# Mutating a minibinder against vanillate O-demethylase oxygenase

The target was vanillate O-demethylase oxygenase from Nitratireductor indicus.

Target sequence: MSGHARAVWVAVAESGEVGRHLLACNAGDRPLVLFRRENGDPAALDDECWHRMLPLSNGRLEGDQLICAYHGLAFDPEGRCVRARLGPPPRNACVQAYPAVEAHGMVWVRIEMTEMPENGGSIGLGSVRSALPPQ

Starting binder sequence: MEKPFLRRVRIRKLSGDRRQIEVEIGDQKIIFPFRQSDLLRNPDHFFKVFADIAKEFFDDFDDELVKEFQQAFNKLIRKLKRLQ

All structures and mutational effects described here were predicted by computation, and none was measured in an experiment.

(1) The first mutant combined L6S, G26Q, D27E and Q28W in the binder, and predicted affinity fell. Three mutations lay in loops and Q28W in the third strand. Neither the starting design nor the mutant could be placed reliably on the target, so there were no contacts to explain the decrease. The starting design remained the parent sequence.

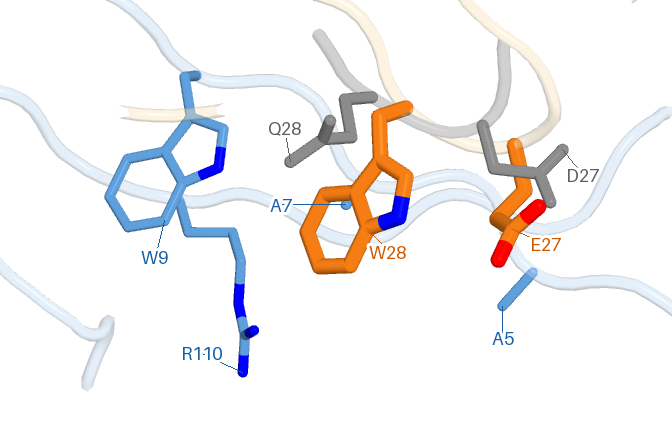
D27E and Q28W near target A5, A7, W9 and R110, with old side chains in gray, new ones in orange and target residues in blue. These views use one predicted model apiece and draw its polar contacts as dashes; the text goes by what most predictions agree on, which may be fewer bonds.

(2) Q28E with Q36L was predicted to be neutral. The pair added a negative charge to the binder's third strand and a hydrophobic side chain to its first helix. The binding mode stayed uncertain, and neither mutation was kept.

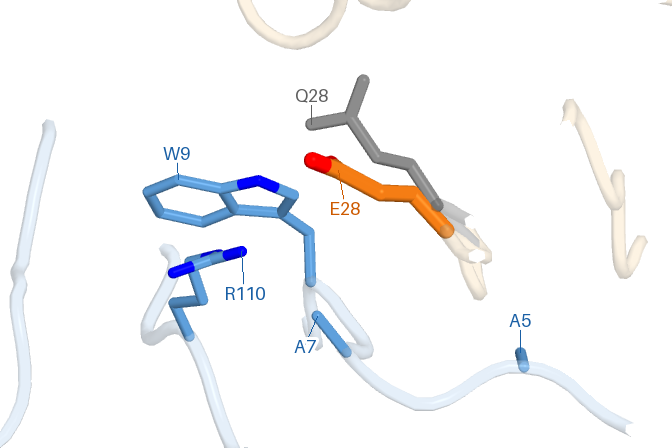
Q28E near target A5, A7, W9 and R110, with the old binder overlaid on the new pose.

(3) With I30V and F57L, predicted affinity decreased. Both mutations made a hydrophobic side chain smaller, one in the third strand and one in the second helix. The model again gave no dependable placement from which to read a cause, and the parent sequence was retained.

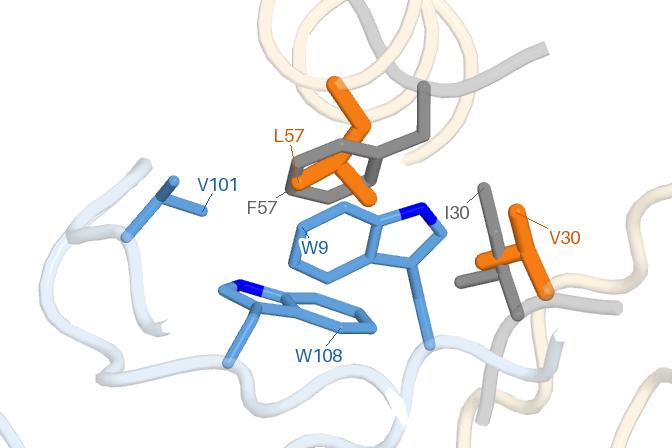
F57L and I30V beside target W9, V101 and W108.

(4) K75F and L80F together were predicted to be deleterious. They put two aromatic rings on the binder's third helix without yielding a well-defined complex. The decrease had no visible explanation, and the mutant was dropped.

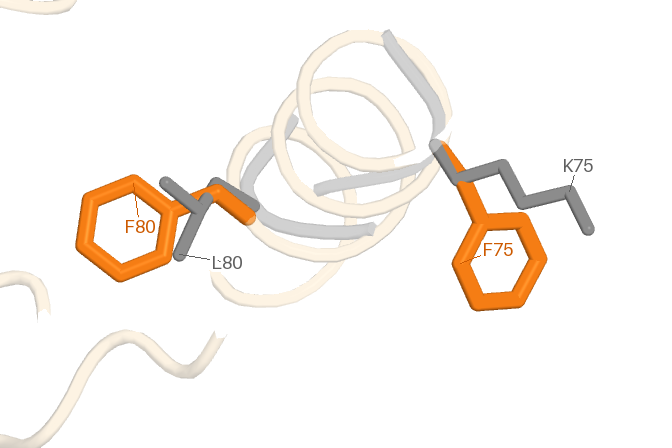
K75F and L80F, with the old binder overlaid on the new pose and no target residue close enough to draw.

(5) F32I was paired with F57L, and predicted affinity rose sharply. For the first time the binder took up a well-defined position. Its I32 packed against target W108 and L132, while L57 lay against target W9, V101 and W108 and hydrogen-bonded to W9 through its backbone. Branched aliphatic side chains may fit around these tryptophans more easily than rigid phenyl rings do. F57L had not helped alongside I30V in mutant 3, so the gain probably depended on F32I, alone or in partnership with it. This mutant became the parent sequence.

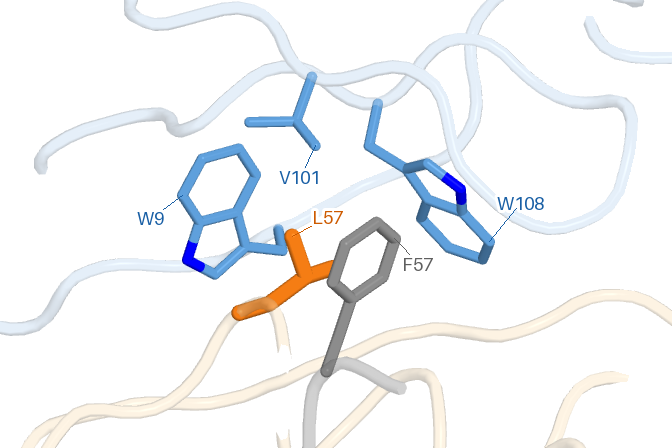
F57L beside target W9, V101 and W108.

(6) Introducing P33A and I53T caused a large fall in predicted affinity. In the parent sequence, P33 had rested on target A11 and A131 and shared a backbone hydrogen bond with target L132. Binder I53 had reached from the second helix to target H104, W108 and L132. Alanine offers less surface and rigidity than proline, and threonine brings a hydroxyl into a largely nonpolar patch. Either could explain why the mutant lost its defined position, and it was discarded.

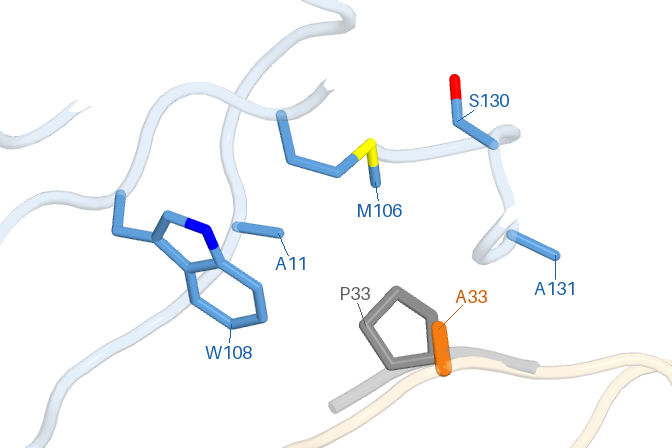
P33A overlaid on the earlier pose, near target A11, M106, W108 and A131.

(7) The pair F34W and L57A was predicted to be strongly deleterious. Binder F34 had only grazed target A131 and L132, whereas L57 had packed against target W9, V101 and W108. Alanine is too short to span that patch, which plausibly explains why no reliable complex remained, although the bulkier W34 could also have interfered. Neither mutation was carried forward.

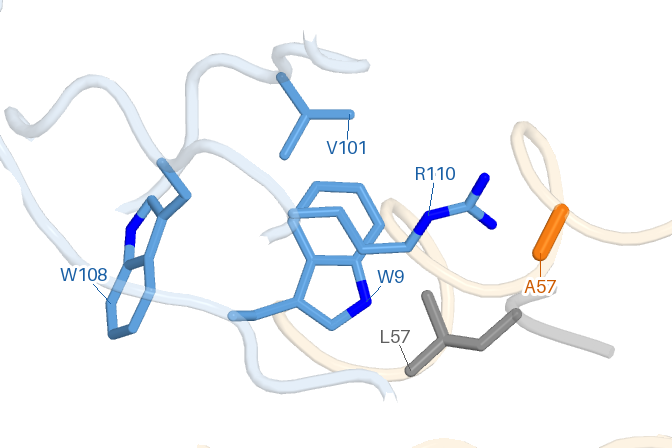
L57A near target W9, V101, W108 and R110.

(8) Predicted affinity fell steeply with D27P and P33M. The backbone of binder D27 had hydrogen-bonded to that of target A7, and proline, which lacks an amide hydrogen and restricts the chain, may have disturbed this pairing. P33M replaced the compact ring lying on target A11 and A131 with a long, flexible chain. The binder's placement became uncertain, and the mutant was rejected. Both substitutions of P33 had come with a second mutation, so its own importance was not isolated.

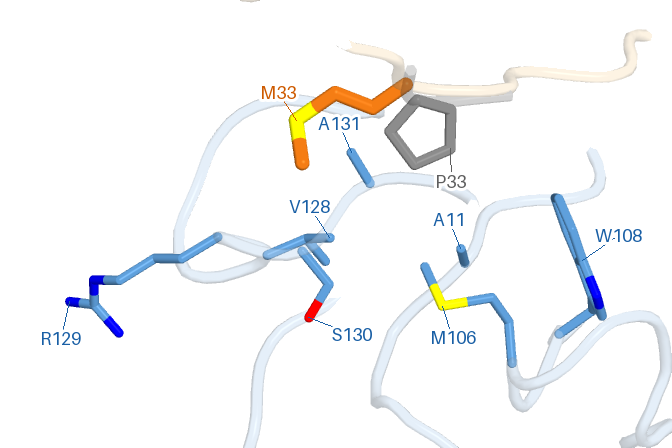
P33M overlaid on the earlier pose, near target A11, M106, W108 and A131.

(9) A mutant carrying R18F, K29M, D38F and H45K showed a large decrease in predicted affinity. Binder R18 had hydrogen-bonded to the backbone of target V128 and R129, whereas F18 could only pack, against V128 and A131. Binder H45 had bonded to the backbone of target P134 and touched Q135, but K45 made no lasting contact. M29 added packing with target M116, and position 38 shifted from target P134 to P133. Binder I30, P33 and F46 also lost contacts. The missing hydrogen bonds were a likely cost, and the parent sequence stood.

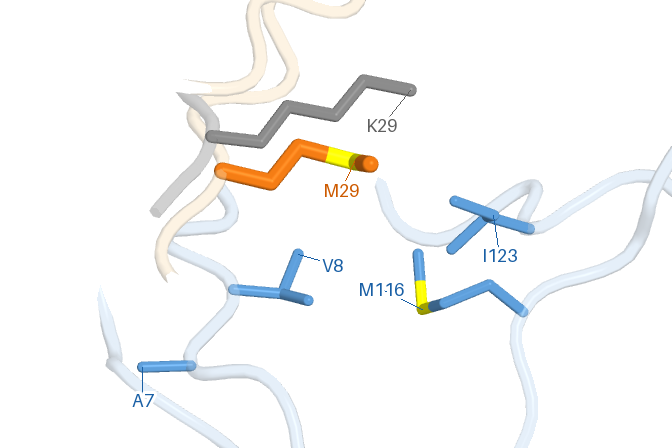
K29M near target A7, V8, M116 and I123.

(10) When Q20R and F46L were combined, predicted affinity dropped markedly. Binder Q20, in the second strand, had lain against target G124, and F46, in the second helix, against target P134. Aromatic rings pair well with proline, so leucine may have been a poor replacement, or the long, charged arginine may not have fitted beside the target loop. No trustworthy pose remained to separate these possibilities, and the mutant was set aside.

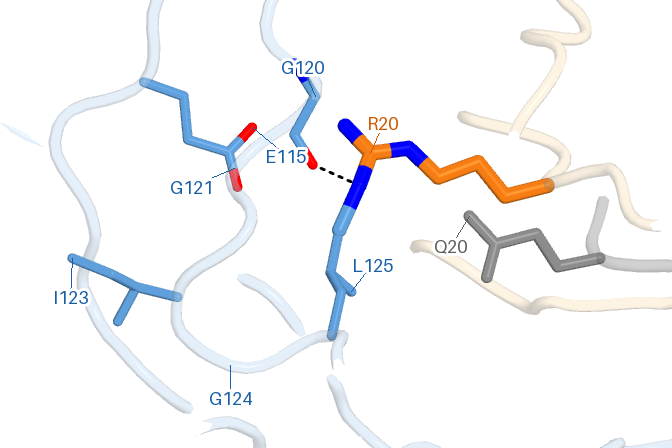
Q20R near target E115, G121, I123, G124 and L125.

(11) I30V with E56K increased predicted affinity. Binder I30 had packed on target W9 alone, while the smaller V30 touched both W9 and W108. Position 56 stayed peripheral, brushing target A103 and H104 instead of E102 and A103, though lysine may have relieved repulsion from E102. Elsewhere, binder Q28 and D52 gained hydrogen bonds to target W9 and H104, respectively, and F58 packed on W9. Binder P33 lost its contact with target A11, and L57 its hydrogen bond. Given mutant 3, any benefit from valine probably depended on its surroundings. Both mutations entered the parent sequence.

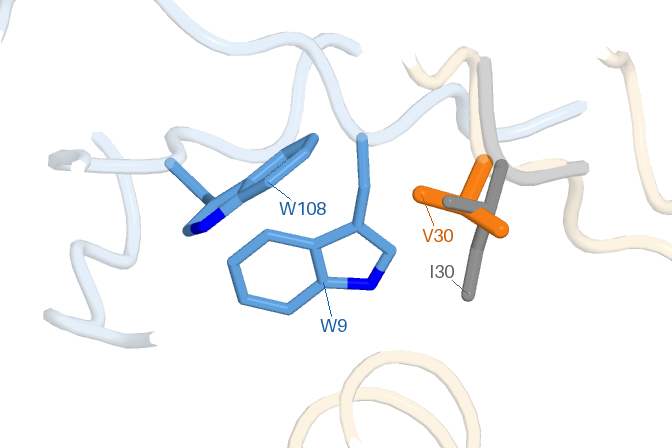
I30V beside target W9 and W108.

(12) K29M and F46Y left predicted affinity essentially unchanged. Like the lysine, M29 packed on target V8 and kept the backbone hydrogen bonds to target A7 and W9, as expected for strand pairing that does not use the side chain. Y46 exchanged packing on target P134 for a hydrogen bond to the backbone of P133, perhaps an even trade. The pair was not adopted.

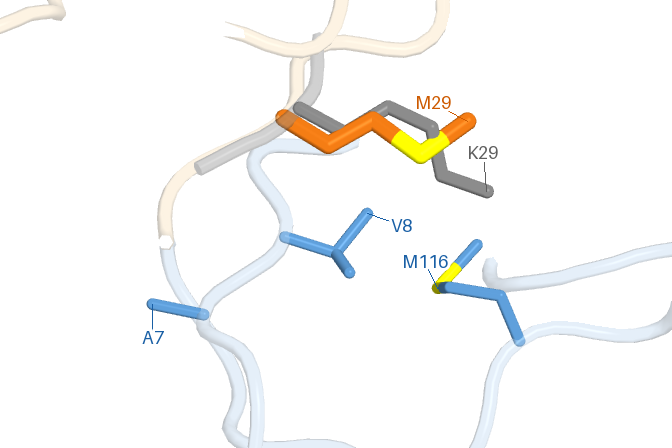
K29M beside target A7, V8 and M116.

(13) For V30W with R35L, the predicted affinity was far lower. Binder V30 had fitted against target W9 and W108, where a third tryptophan probably had too little room. R35L also removed a charged side chain that had packed on target A131. The complex could no longer be modelled reliably, and the parent sequence was kept.

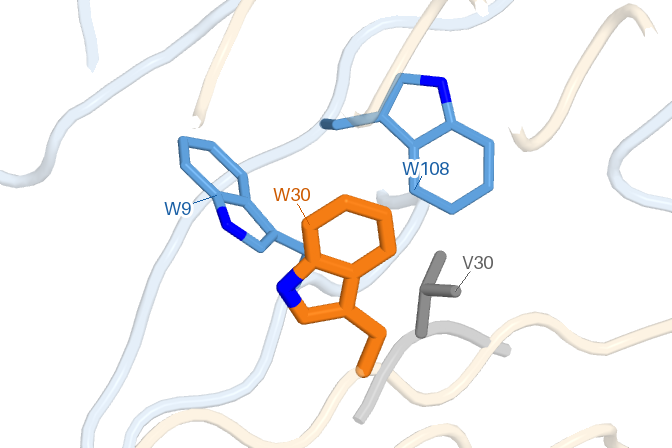
V30W beside target W9 and W108.

(14) Q28H and I31S were predicted to be highly deleterious together. Binder Q28 had hydrogen-bonded to target W9, while I31 had covered target V8 and V10 and paired with the backbone of W9. Serine is small, polar and less inclined to form a strand, so it may have weakened both packing and pairing, though a cost from histidine could not be excluded. The mutant had no settled position on the target and was discarded.

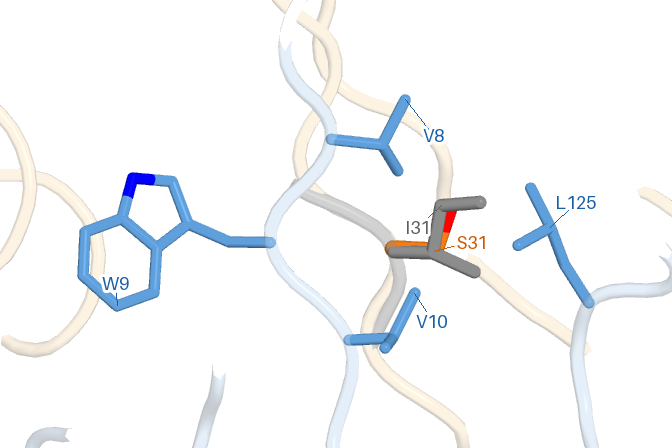
I31S overlaid on the earlier pose, near target V8, W9, V10 and L125.

(15) K29M returned with D38F, and the predicted effect was neutral. M29 preserved the strand pairing and the contact with target V8, and also reached target M116. F38 packed on target P134, as the aspartate had. Neither was kept, but their tolerance here suggested that R18F, H45K or both had driven the decrease in mutant 9, which had a different parent sequence.

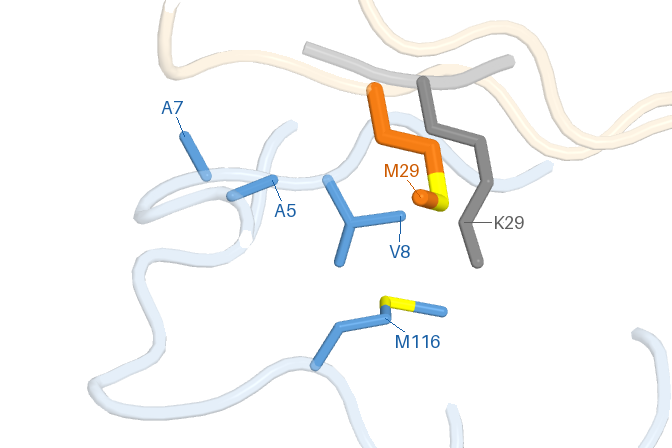
K29M near target A5, A7, V8 and M116.

(16) R7L together with H45R lowered predicted affinity. Binder position 7 had no persistent target contact either way. R45 still packed on target Q135, but its hydrogen bond went to the backbone of Q135 rather than P134. Binder K29 gained a salt bridge with target E115 but also pressed against the like-charged target R6. Binder I31, D38 and F50 lost their packing on target V10, P134 and L132, respectively. The longer arginine may have shifted the binder enough to loosen these contacts. The parent sequence was retained.

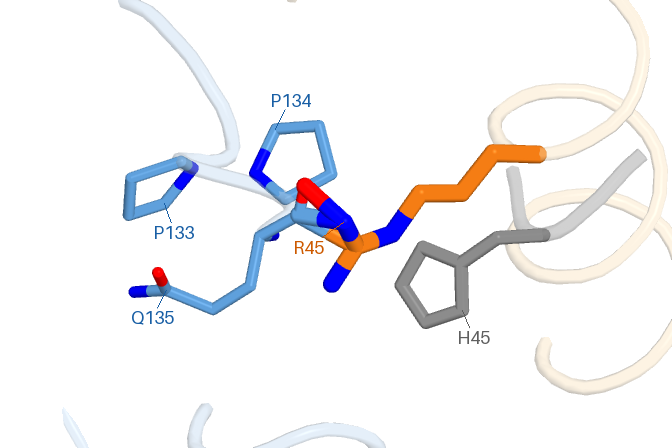
H45R beside target P133, P134 and Q135.

(17) With K29M, F34V, F46Y and F58I, predicted affinity rose. M29 packed on target V8 and M116, and Y46 moved from target P134 to pack on L132 and hydrogen-bond to the backbone of P133. V34 remained marginal to the interface, and I58 only skimmed target W9, on which F58 had packed. Binder P33 gained contacts with target A11 and W108, and N42 bonded to target Q135, while Q28 lost its bond to W9. Since K29M and F46Y had been neutral in mutant 12, the gain apparently required F34V, F58I or both, whose smaller side chains may have let the binder settle closer. All four were carried forward.

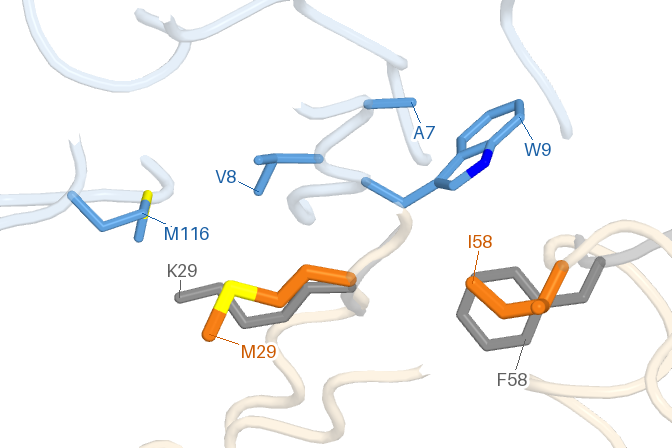
K29M and F58I near target A7, V8, W9 and M116.

(18) Q20H, V34F, N42H and E68F made no appreciable difference to predicted affinity. The two histidines replaced hydrogen bonds with packing, H20 at target L125 and H42 at target Q135. F34 scarcely touched target A131 and L132, F68 had no steady contact, and binder M29 lost target M116. Restoring F34 without an evident penalty hinted that valine was not essential there, although the other mutations could have masked a cost. The parent sequence stayed in place.

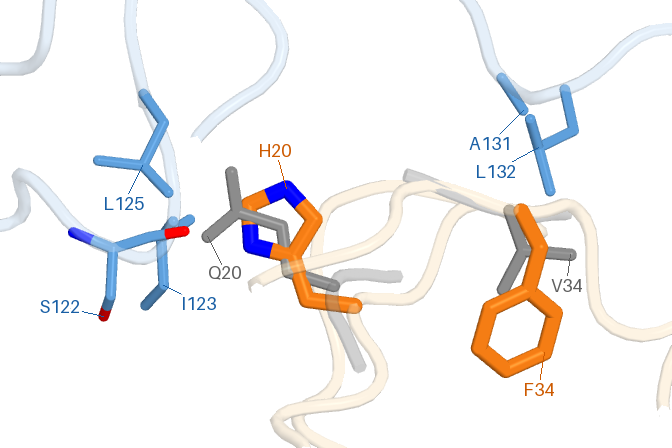
Q20H and V34F near target S122, I123, L125, A131 and L132.

Mutant 17 was the best design overall, with a confidently modelled interface and a predicted affinity far above that of the start. It carried K29M, I30V, F32I, F34V, F46Y, E56K, F57L and F58I.

Final binder sequence: MEKPFLRRVRIRKLSGDRRQIEVEIGDQMVIIPVRQSDLLRNPDHYFKVFADIAKKLIDDFDDELVKEFQQAFNKLIRKLKRLQ

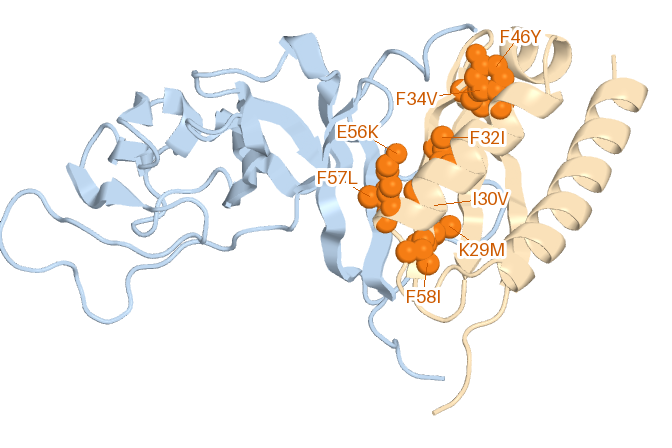
The final complex, with the target in pale blue, the binder in pale orange and side chains that differ from the start as orange spheres.

For this target, the predictions favored a binder that paired its backbone with target A7 and W9, through positions 27, 29 and 31, and with target L132, through P33. Around this pairing they favored medium-sized aliphatic side chains: V30, I32, I53 and L57 on the patch formed by target W9, V101, W108 and L132, and I31 on target V8, V10 and L125. At the edges, the best model had an aromatic residue at 46 against target L132 and P133, and hydrogen bonds from binder R18 to the backbone of target V128 and R129, N42 to target Q135, and D52 to target H104. Positions 29 and 38 tolerated quite different side chains.

The predictions disfavored mutants with a bulky ring at 30, small or polar residues at 31, 53 or 57, proline at 27, arginine at 20, leucine at 46, or replacements of R18, P33 or H45. Because every mutant carried several mutations, these preferences remain inferences from combinations.